Side-chain swaps in a nanobody against a bacterial Mrr-like domain

The target is a bacterial restriction system protein Mrr-like N-terminal domain-containing protein: MTRYDLPDILYKAIKDMGGQTNIIDVCKYVWEKYKTDLQHSGDLFYSWQYDIRWAATELRKSGRMKAAEISPRGIWEIV

The starting nanobody binder, numbered sequentially along its chain, is: QVQLVESGGGLVQPRGSLRLSCAASGFTDYILIMSWYRQAPGKEREMVSTIMTVADVTNYSDSVKGRFTISRDNAKNTVYLHMNSLKPEDTAVYYCNAVSETEDPWGQGTQVTVSS

In silico complex, binder last:
């Protein structure tokens, strides 16, 4: 698993939670579902928490996630 | 504005114990992860332990598993590192790090010295 897997994982996490959620529930979801994969992913094990923020930026650049200014404070929403 | 303040470092004998504290303040967004790192003289800074603030999910480096415990208190934004069975190899400056949605500041560090 690499950091480039995280944007799709993030999108699916938000979708599974009804299309909107907060960053804490995302981090919980990713850890609960992918901790074994993360443990076998080398450097990503130490960086995935920073890379989740990057993944959100990538989804926003590609139009799959709403811009931070549009969503309520602390809420991550897919388009 | 955001601050992380470490405390609890000191001089301790081998096989001794110590508790480090890190108090976070001034954050305007949600803190996701709090971590302890350490840096010994002439070495790279290395991860010691992390805790996710939601569900208290913890991780440890192999060098400290079974000896160190990270915890967070009910007051939030304060984490502890309980260090047991200390070895001279644990001698380092210990740093607290917090990752929020927008920031990842570091504390100033607290010195832990384990006599040989």
């Amino acid at each position: 698993m690499t950091r480039y897997d995280l944007p799709d994982i993030l999108y699916k996490a938000i979708k599974d939670m009804g299309g909107q959620t907060n960053i804490i529930d995302v981090c919980k979801y990713v850890w609960e579902k992918y901790k074994t994969d993360l443990q076998h992913s080398g450097d990503l094990f130490y960086s995935w928490q920073y890379d989740i923020r990057w993944a959100a930026t990538e989804l926003r650049k590609s139009g799959r996630m709403k811009a931070a200014e549009i969503s309520p404070r602390g809420i991550w929403e897919i388009v | 504005q955001v601050q992380l303040v470490e405390s609890g470092g000191g001089l301790v004998q081998p096989r001794g114990s110590l508790r480090l504290s890190c108090a976070a303040s001034g954050f305007t967004d949600y803190i996701l992860i709090m971590s302890w790192y350490r840096q010994a003289p002439g070495k790279e800074r290395e991860m010691v332990s992390t805790i996710m603030t939601v569900a208290d999910v913890t991780n440890y480096s192999d060098s400290v598993k079974g000896r160190f415990t990270i915890s967070r208190d009910n007051a939030k934004n304060t984490v502890y590192l309980h260090m047991n069975s200390l070895k001279p190899e644990d001698t380092a400056v210990y740093y607290c790090n917090a990752v929020s949605e927008t920031e990842d500041p570091w504390g100033q560090g607290t010195q832990v010295t384990v006599s040989s």

Every structure and effect here comes from comparing computed models, and none is measured.

Trial 1. Swapping the binder's valine 99 to aspartate is predicted to impair binding. Val99, in CDR3, rests against target Tyr50 and Arg53. Aspartate might seem a partner for the arginine, but it gives up a nonpolar surface, and the variant has no reliable pose. The starting design remains the incumbent.

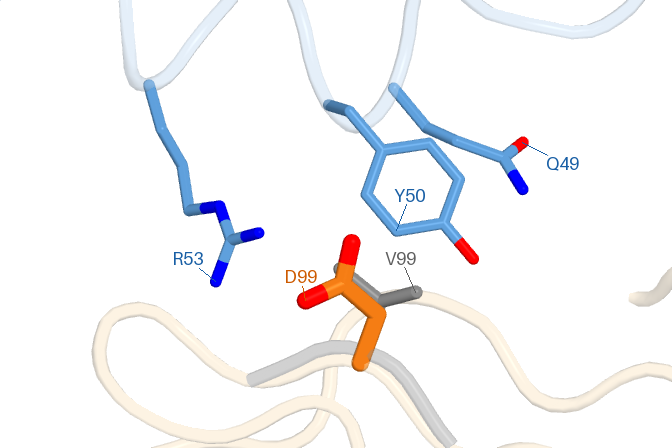
Valine 99 to aspartate, overlaid on the earlier pose near target Tyr50 and Arg53, with the old side chain gray, the new orange and target residues blue. Each close-up shows one of several predicted models, with close polar atoms joined by dashes; the text counts only contacts that most of the models share.

Trial 2. For the variant with tyrosine 30 to phenylalanine, glutamate 101 to serine and aspartate 104 to serine, predicted binding weakens. In the incumbent, Tyr30 touches target Ile24, Glu101 hydrogen-bonds to target Trp76, and Asp104 forms a salt bridge with target Arg53. Losing both acids may matter, but the pose is uncertain and the swaps cannot be separated.

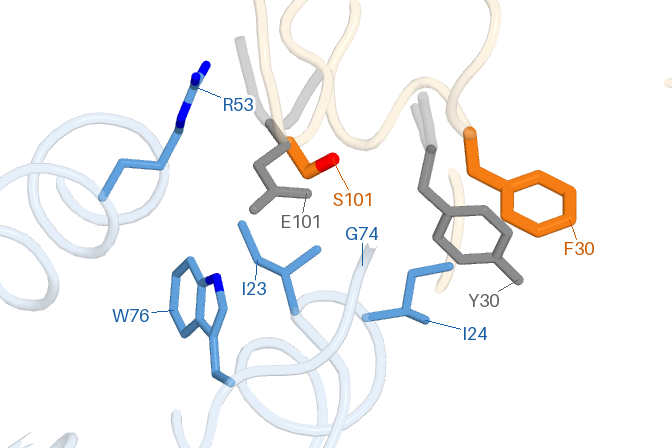
Glutamate 101 to serine and tyrosine 30 to phenylalanine, with target Ile24, Arg53 and Trp76.

Trial 3. Once isoleucine 33 to tyrosine is made, binding is expected to fall below the incumbent's. Ile33, in CDR1, lies against target Gln49. A large ring may not fit there, though no dependable pose emerges to confirm this.

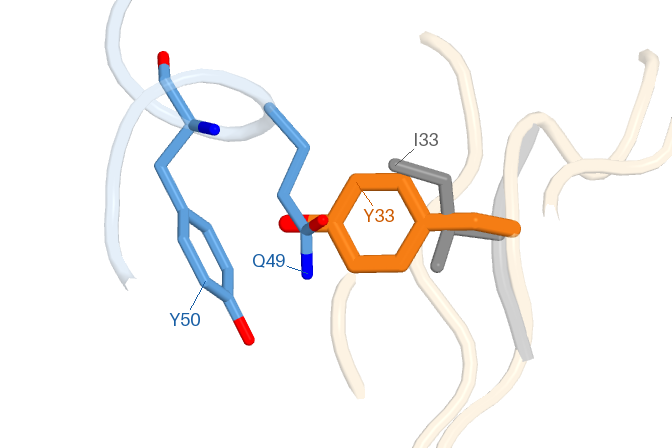
Isoleucine 33 to tyrosine, overlaid on the earlier pose beside target Gln49 and Tyr50.

Trial 4. With leucine 32 to valine in place, the modelled target is engaged less well. Leu32, also in CDR1, makes a hydrophobic contact with target Ile23. Valine is shorter and branches nearer the backbone, so it may fit differently, but the variant cannot be placed with confidence.

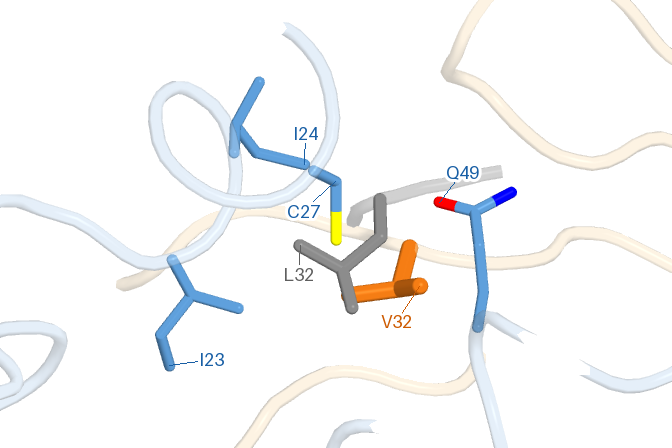
Leucine 32 to valine, near target Ile23, Ile24 and Gln49.

Trial 5. Combining tyrosine 30 to valine, threonine 53 to alanine and glutamate 101 to phenylalanine impairs predicted binding. The swaps remove the ring against target Ile24, trim a side chain that only grazes it, and take away the hydrogen-bond partner of target Trp76. The pose is unreliable, and no single swap can be blamed.

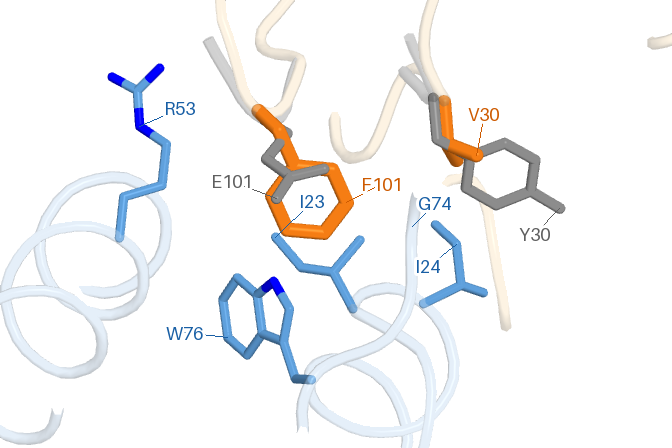
Glutamate 101 to phenylalanine and tyrosine 30 to valine, overlaid on the earlier pose near target Ile24 and Trp76.

Trial 6. For leucine 32 to tyrosine, valine 54 to isoleucine and valine 99 to glutamine together, computed binding strength drops. The original residues touch target Ile23, Lys28 and the Tyr50–Arg53 pair, respectively. All three replacements are larger, so crowding is plausible, but there is no trustworthy pose to check.

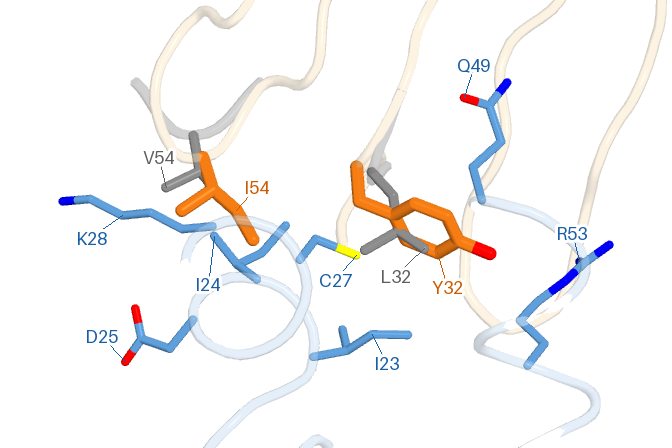
Leucine 32 to tyrosine and valine 54 to isoleucine, overlaid on the earlier pose near target Ile23 and Lys28.

Trial 7. Once methionine 52 to glutamine is made, binding is expected to rise far above the incumbent's. Met52, in CDR2, simply leans on target Trp48. Gln52 hydrogen-bonds to the target backbone at Phe45, Tyr46, Trp48 and Gln49, while binder Ala55 gains contact with Trp48 and a backbone hydrogen bond to Gln49. An amide both donates and accepts hydrogen bonds, which probably suits this stretch of backbone. This variant becomes the incumbent.

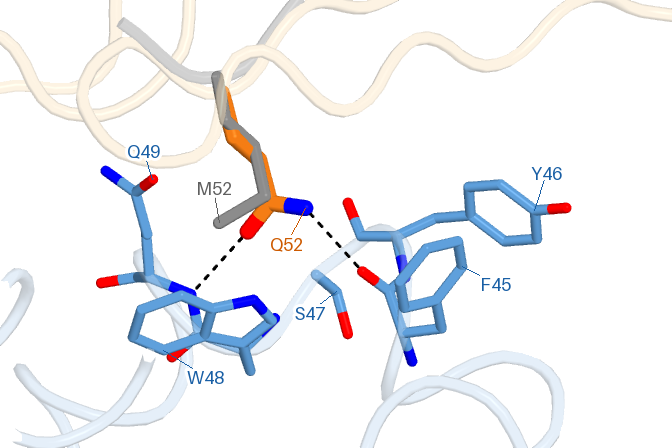
Methionine 52 to glutamine, with the old binder overlaid on the new pose beside target Phe45 through Gln49.

Trial 8. With valine 57 to isoleucine in place, the target is predicted to be engaged about as well as before. Val57 sits against the aromatic target residues Trp31, Phe45 and Tyr46. Isoleucine also reaches target Trp48, but binder Ala55 loses that contact, perhaps an even trade. Valine stays.

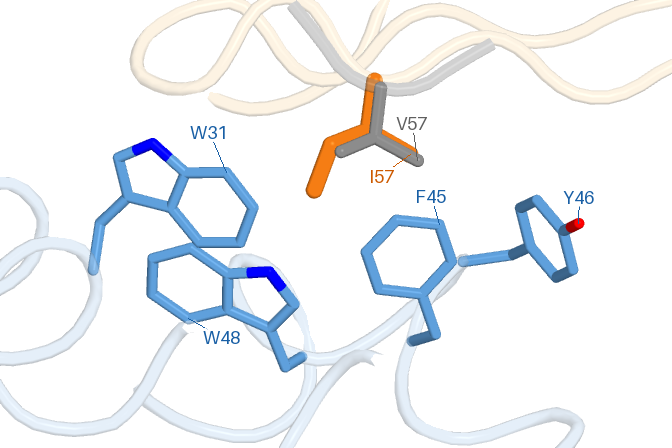
Valine 57 to isoleucine, among target Trp31, Phe45, Tyr46 and Trp48.

Trial 9. Combining aspartate 56 to serine, serine 100 to valine and threonine 102 to aspartate improves predicted binding. Position 56 has no lasting target contact either way, and position 100 keeps its backbone hydrogen bond to target Arg53. Thr102 only brushes that arginine, whereas Asp102 forms a salt bridge with target Arg73. CDR1 contacts shift too: binder Phe27 meets Arg73 as Thr28 loses its hydrogen bond there. The credit is shared, and all three swaps enter the incumbent.

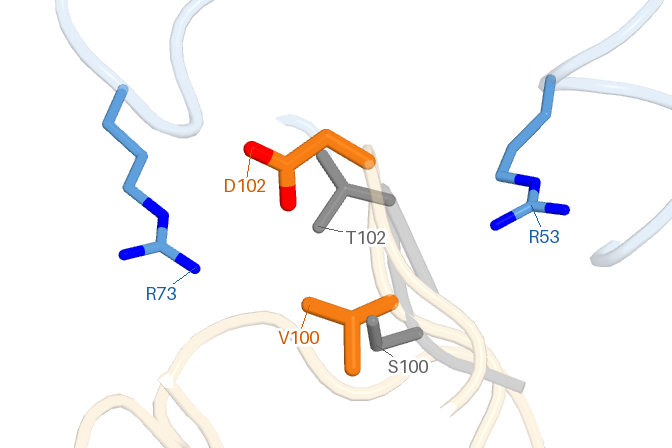
Serine 100 to valine and threonine 102 to aspartate, with target Arg53 and Arg73.

Trial 10. For valine 57 to isoleucine, now on the new incumbent, computed binding strength holds steady. Isoleucine adds target Trp31 to valine's present contacts with target Phe45 and Tyr46. This aromatic patch seems content with either side chain, and valine stays.

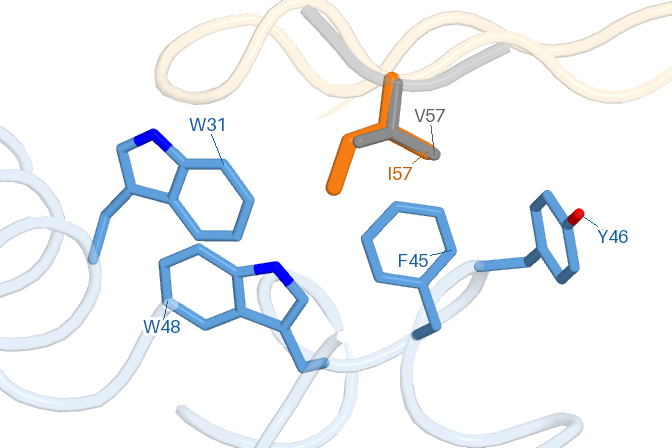
Valine 57 to isoleucine, beside target Trp31, Phe45 and Tyr46.

Trial 11. Once glutamate 101 to leucine is made, binding is expected to decrease sharply. Glu101 forms a salt bridge with target Arg60 and hydrogen-bonds to target Trp76 and the Gly74 backbone. Leucine still touches target Ile23, Gly74 and Trp76 but makes none of those bonds, and binder Gln52 loses its bond to target Trp48. Filling the space is apparently no substitute for the carboxylate.

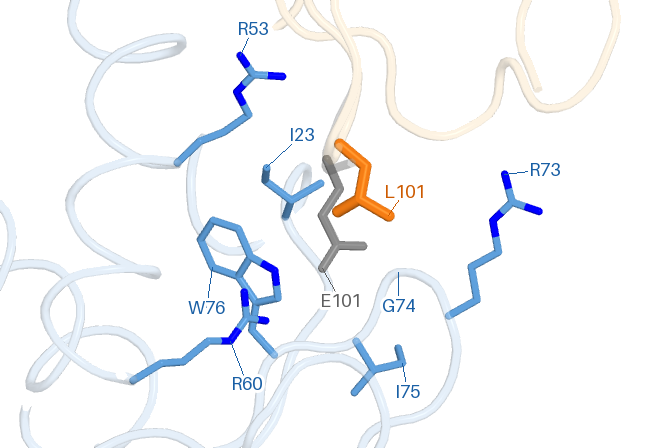
Glutamate 101 to leucine, with target Ile23, Arg60, Gly74 and Trp76.

Trial 12. With aspartate 102 to threonine in place, the modelled target is engaged about equally well. This reversal removes the salt bridges to target Arg73 from both Asp102 and binder Glu103. They therefore seem to add little, and the gain in trial 9 may owe more to the other two swaps. The incumbent keeps Asp102.

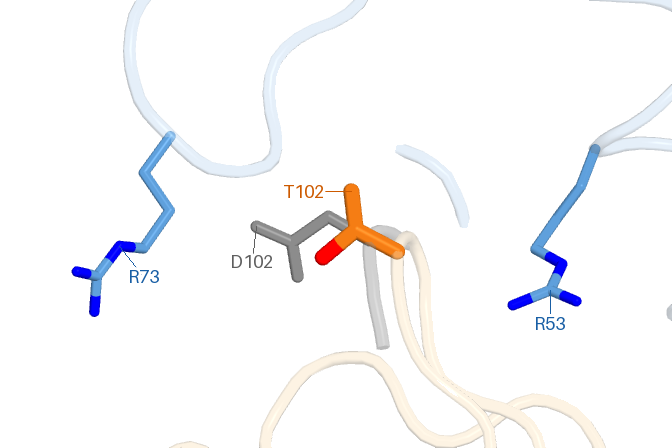
Aspartate 102 to threonine, near target Arg53 and Arg73.

Trial 13. Swapping leucine 32 to isoleucine greatly impairs predicted binding. Isoleucine still touches target Ile23 and Arg53, but the backbone hydrogen bond to target Gln49 disappears. Binder Gln52 also loses its bonds to the backbone of target Trp48 and Gln49, though it gains another to Gln49. Like valine in trial 4, isoleucine branches next to the backbone, a shape that may disturb this network.

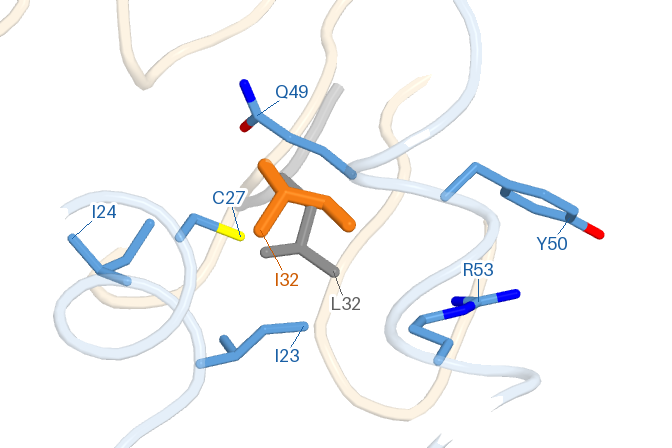
Leucine 32 to isoleucine, with target Ile23, Gln49 and Arg53.

Trial 14. For the serine 56 to glycine variant, predicted binding strength persists. Neither residue keeps a steady contact with the target, so removing this CDR2 side chain plausibly costs little. Serine stays.

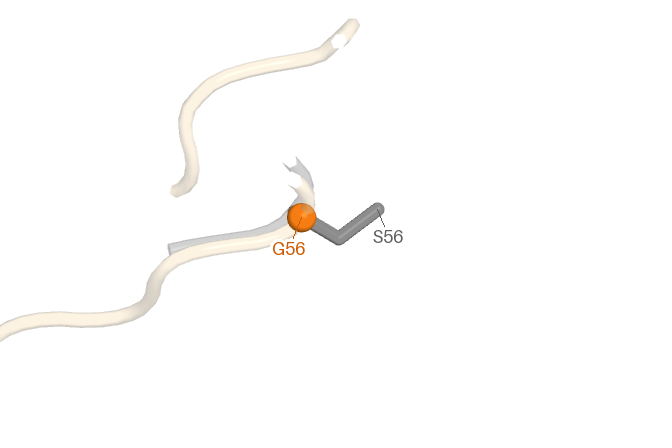
Serine 56 to glycine, with no target residue near enough to draw.

Trial 15. Once alanine 55 to glycine is made, binding is expected to increase. Ala55 touches target Trp31 and Trp48 and bonds through its backbone to target Gln49, while glycine merely skims Trp31. However, binder Thr53 gains contact with target Ile24 and a backbone hydrogen bond to Gln49 (as Leu32 loses its own), and binder Val54 trades Ile24 for Trp31. Glycine's flexibility may let CDR2 settle more comfortably. This variant becomes the incumbent.

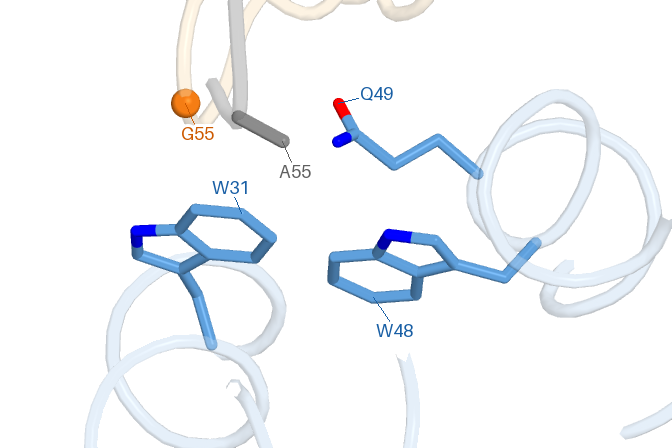
Alanine 55 to glycine, near target Trp31, Trp48 and Gln49.

Trial 16. With glutamate 103 to aspartate in place, predicted engagement matches the incumbent's. The shorter acid keeps the backbone hydrogen bond to target Arg53 but drops the salt bridge with target Arg73, which again looks dispensable. Glutamate stays.

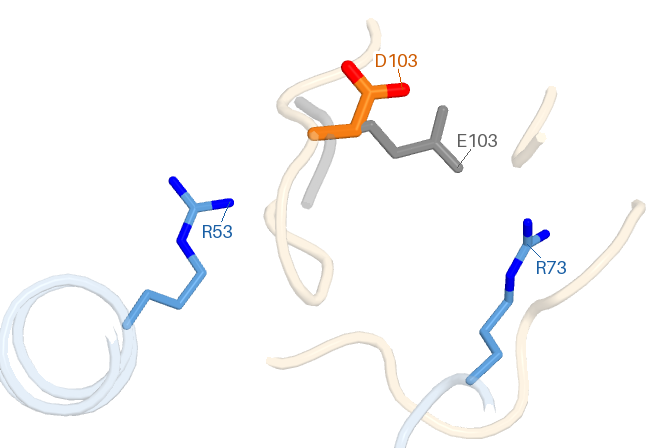
Glutamate 103 to aspartate, with target Arg53 and Arg73.

Trial 17. Swapping valine 54 to proline is predicted to impair binding severely. Val54 nestles against target Cys27, Lys28, Trp31 and Gln49, with a backbone hydrogen bond to Gln49. Proline keeps much of the packing but loses that bond, probably because it has no backbone NH. Binder Gln52 again loses its bonds to the backbone of target Trp48 and Gln49.

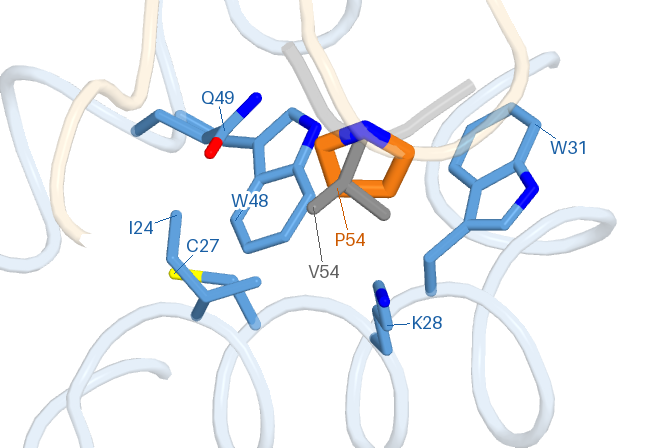
Valine 54 to proline, among target Cys27, Lys28, Trp31 and Gln49.

Trial 18. For glutamine 52 to tyrosine, glycine 55 to threonine and glutamate 101 to glutamine together, computed binding strength falls steeply. The binder adopts a different pose, with Tyr52 hydrogen-bonding to target Asp37, Thr55 to target Asp5, and Gln101 touching target Lys15. Losing the polar networks of Gln52 and Glu101 at once may explain the move, though no swap is isolated.

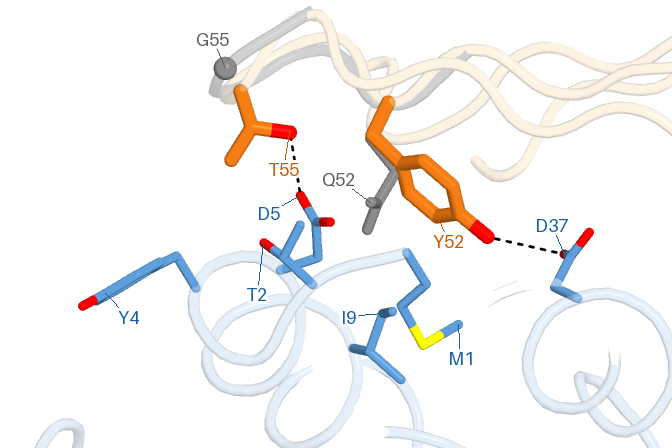
Glutamine 52 to tyrosine and glycine 55 to threonine, with the old binder overlaid on the new pose near target Tyr4, Asp5 and Asp37.

Trial 19. Once valine 99 to glutamate is made, binding is expected to drop far below the incumbent's. Glutamate still touches target Tyr50 and gains a salt bridge with target Arg53, yet binder Tyr30 and Thr53 both lose contact with target Ile24. Together with the aspartate in trial 1, this suggests that a compact nonpolar side chain suits the spot better than a charge.

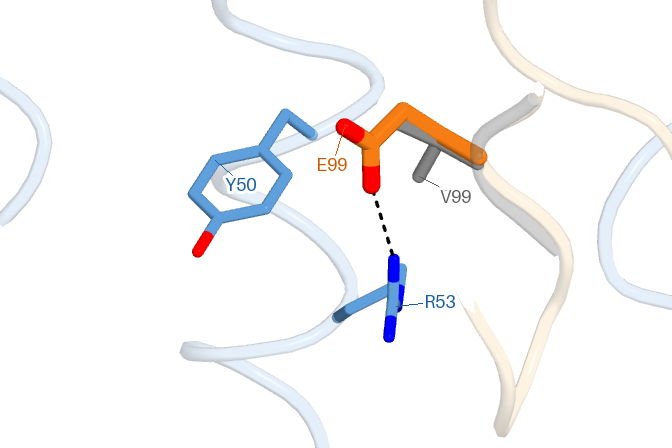
Valine 99 to glutamate, beside target Tyr50 and Arg53.

The best design is the incumbent from trial 15, carrying Gln52, Gly55, Ser56, Val100 and Asp102. Its modelled interface is confident, and it is predicted to bind far better than the start.

Its sequence is: QVQLVESGGGLVQPRGSLRLSCAASGFTDYILIMSWYRQAPGKEREMVSTIQTVGSVTNYSDSVKGRFTISRDNAKNTVYLHMNSLKPEDTAVYYCNAVVEDEDPWGQGTQVTVSS

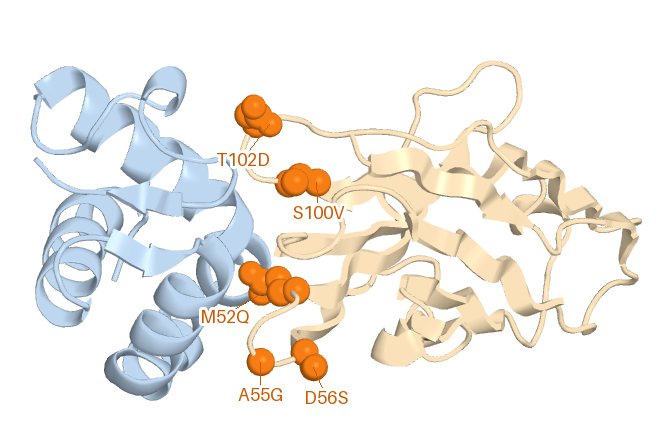
The final complex, with the target pale blue, the binder pale orange and side chains that differ from the start as orange spheres.

The predictions favor two polar anchors on the binder: a glutamine at 52 for the target backbone from Phe45 to Gln49, and a glutamate at 101 for target Arg60, Gly74 and Trp76. Around them, they favor nonpolar side chains of the proper shape, namely Leu32 against target Ile23, Ile33 against target Gln49 and Val99 against target Tyr50 and Arg53. In CDR2, they prefer glycine at 55 and a valine at 54 whose backbone can bond to target Gln49.

Binder positions 56, 57, 102 and 103 tolerate the modest swaps tried, and salt bridges to target Arg73 appear optional. The models argue against valine or isoleucine at 32, tyrosine at 33, proline at 54, an acid at 99 and a hydrophobic replacement at 101.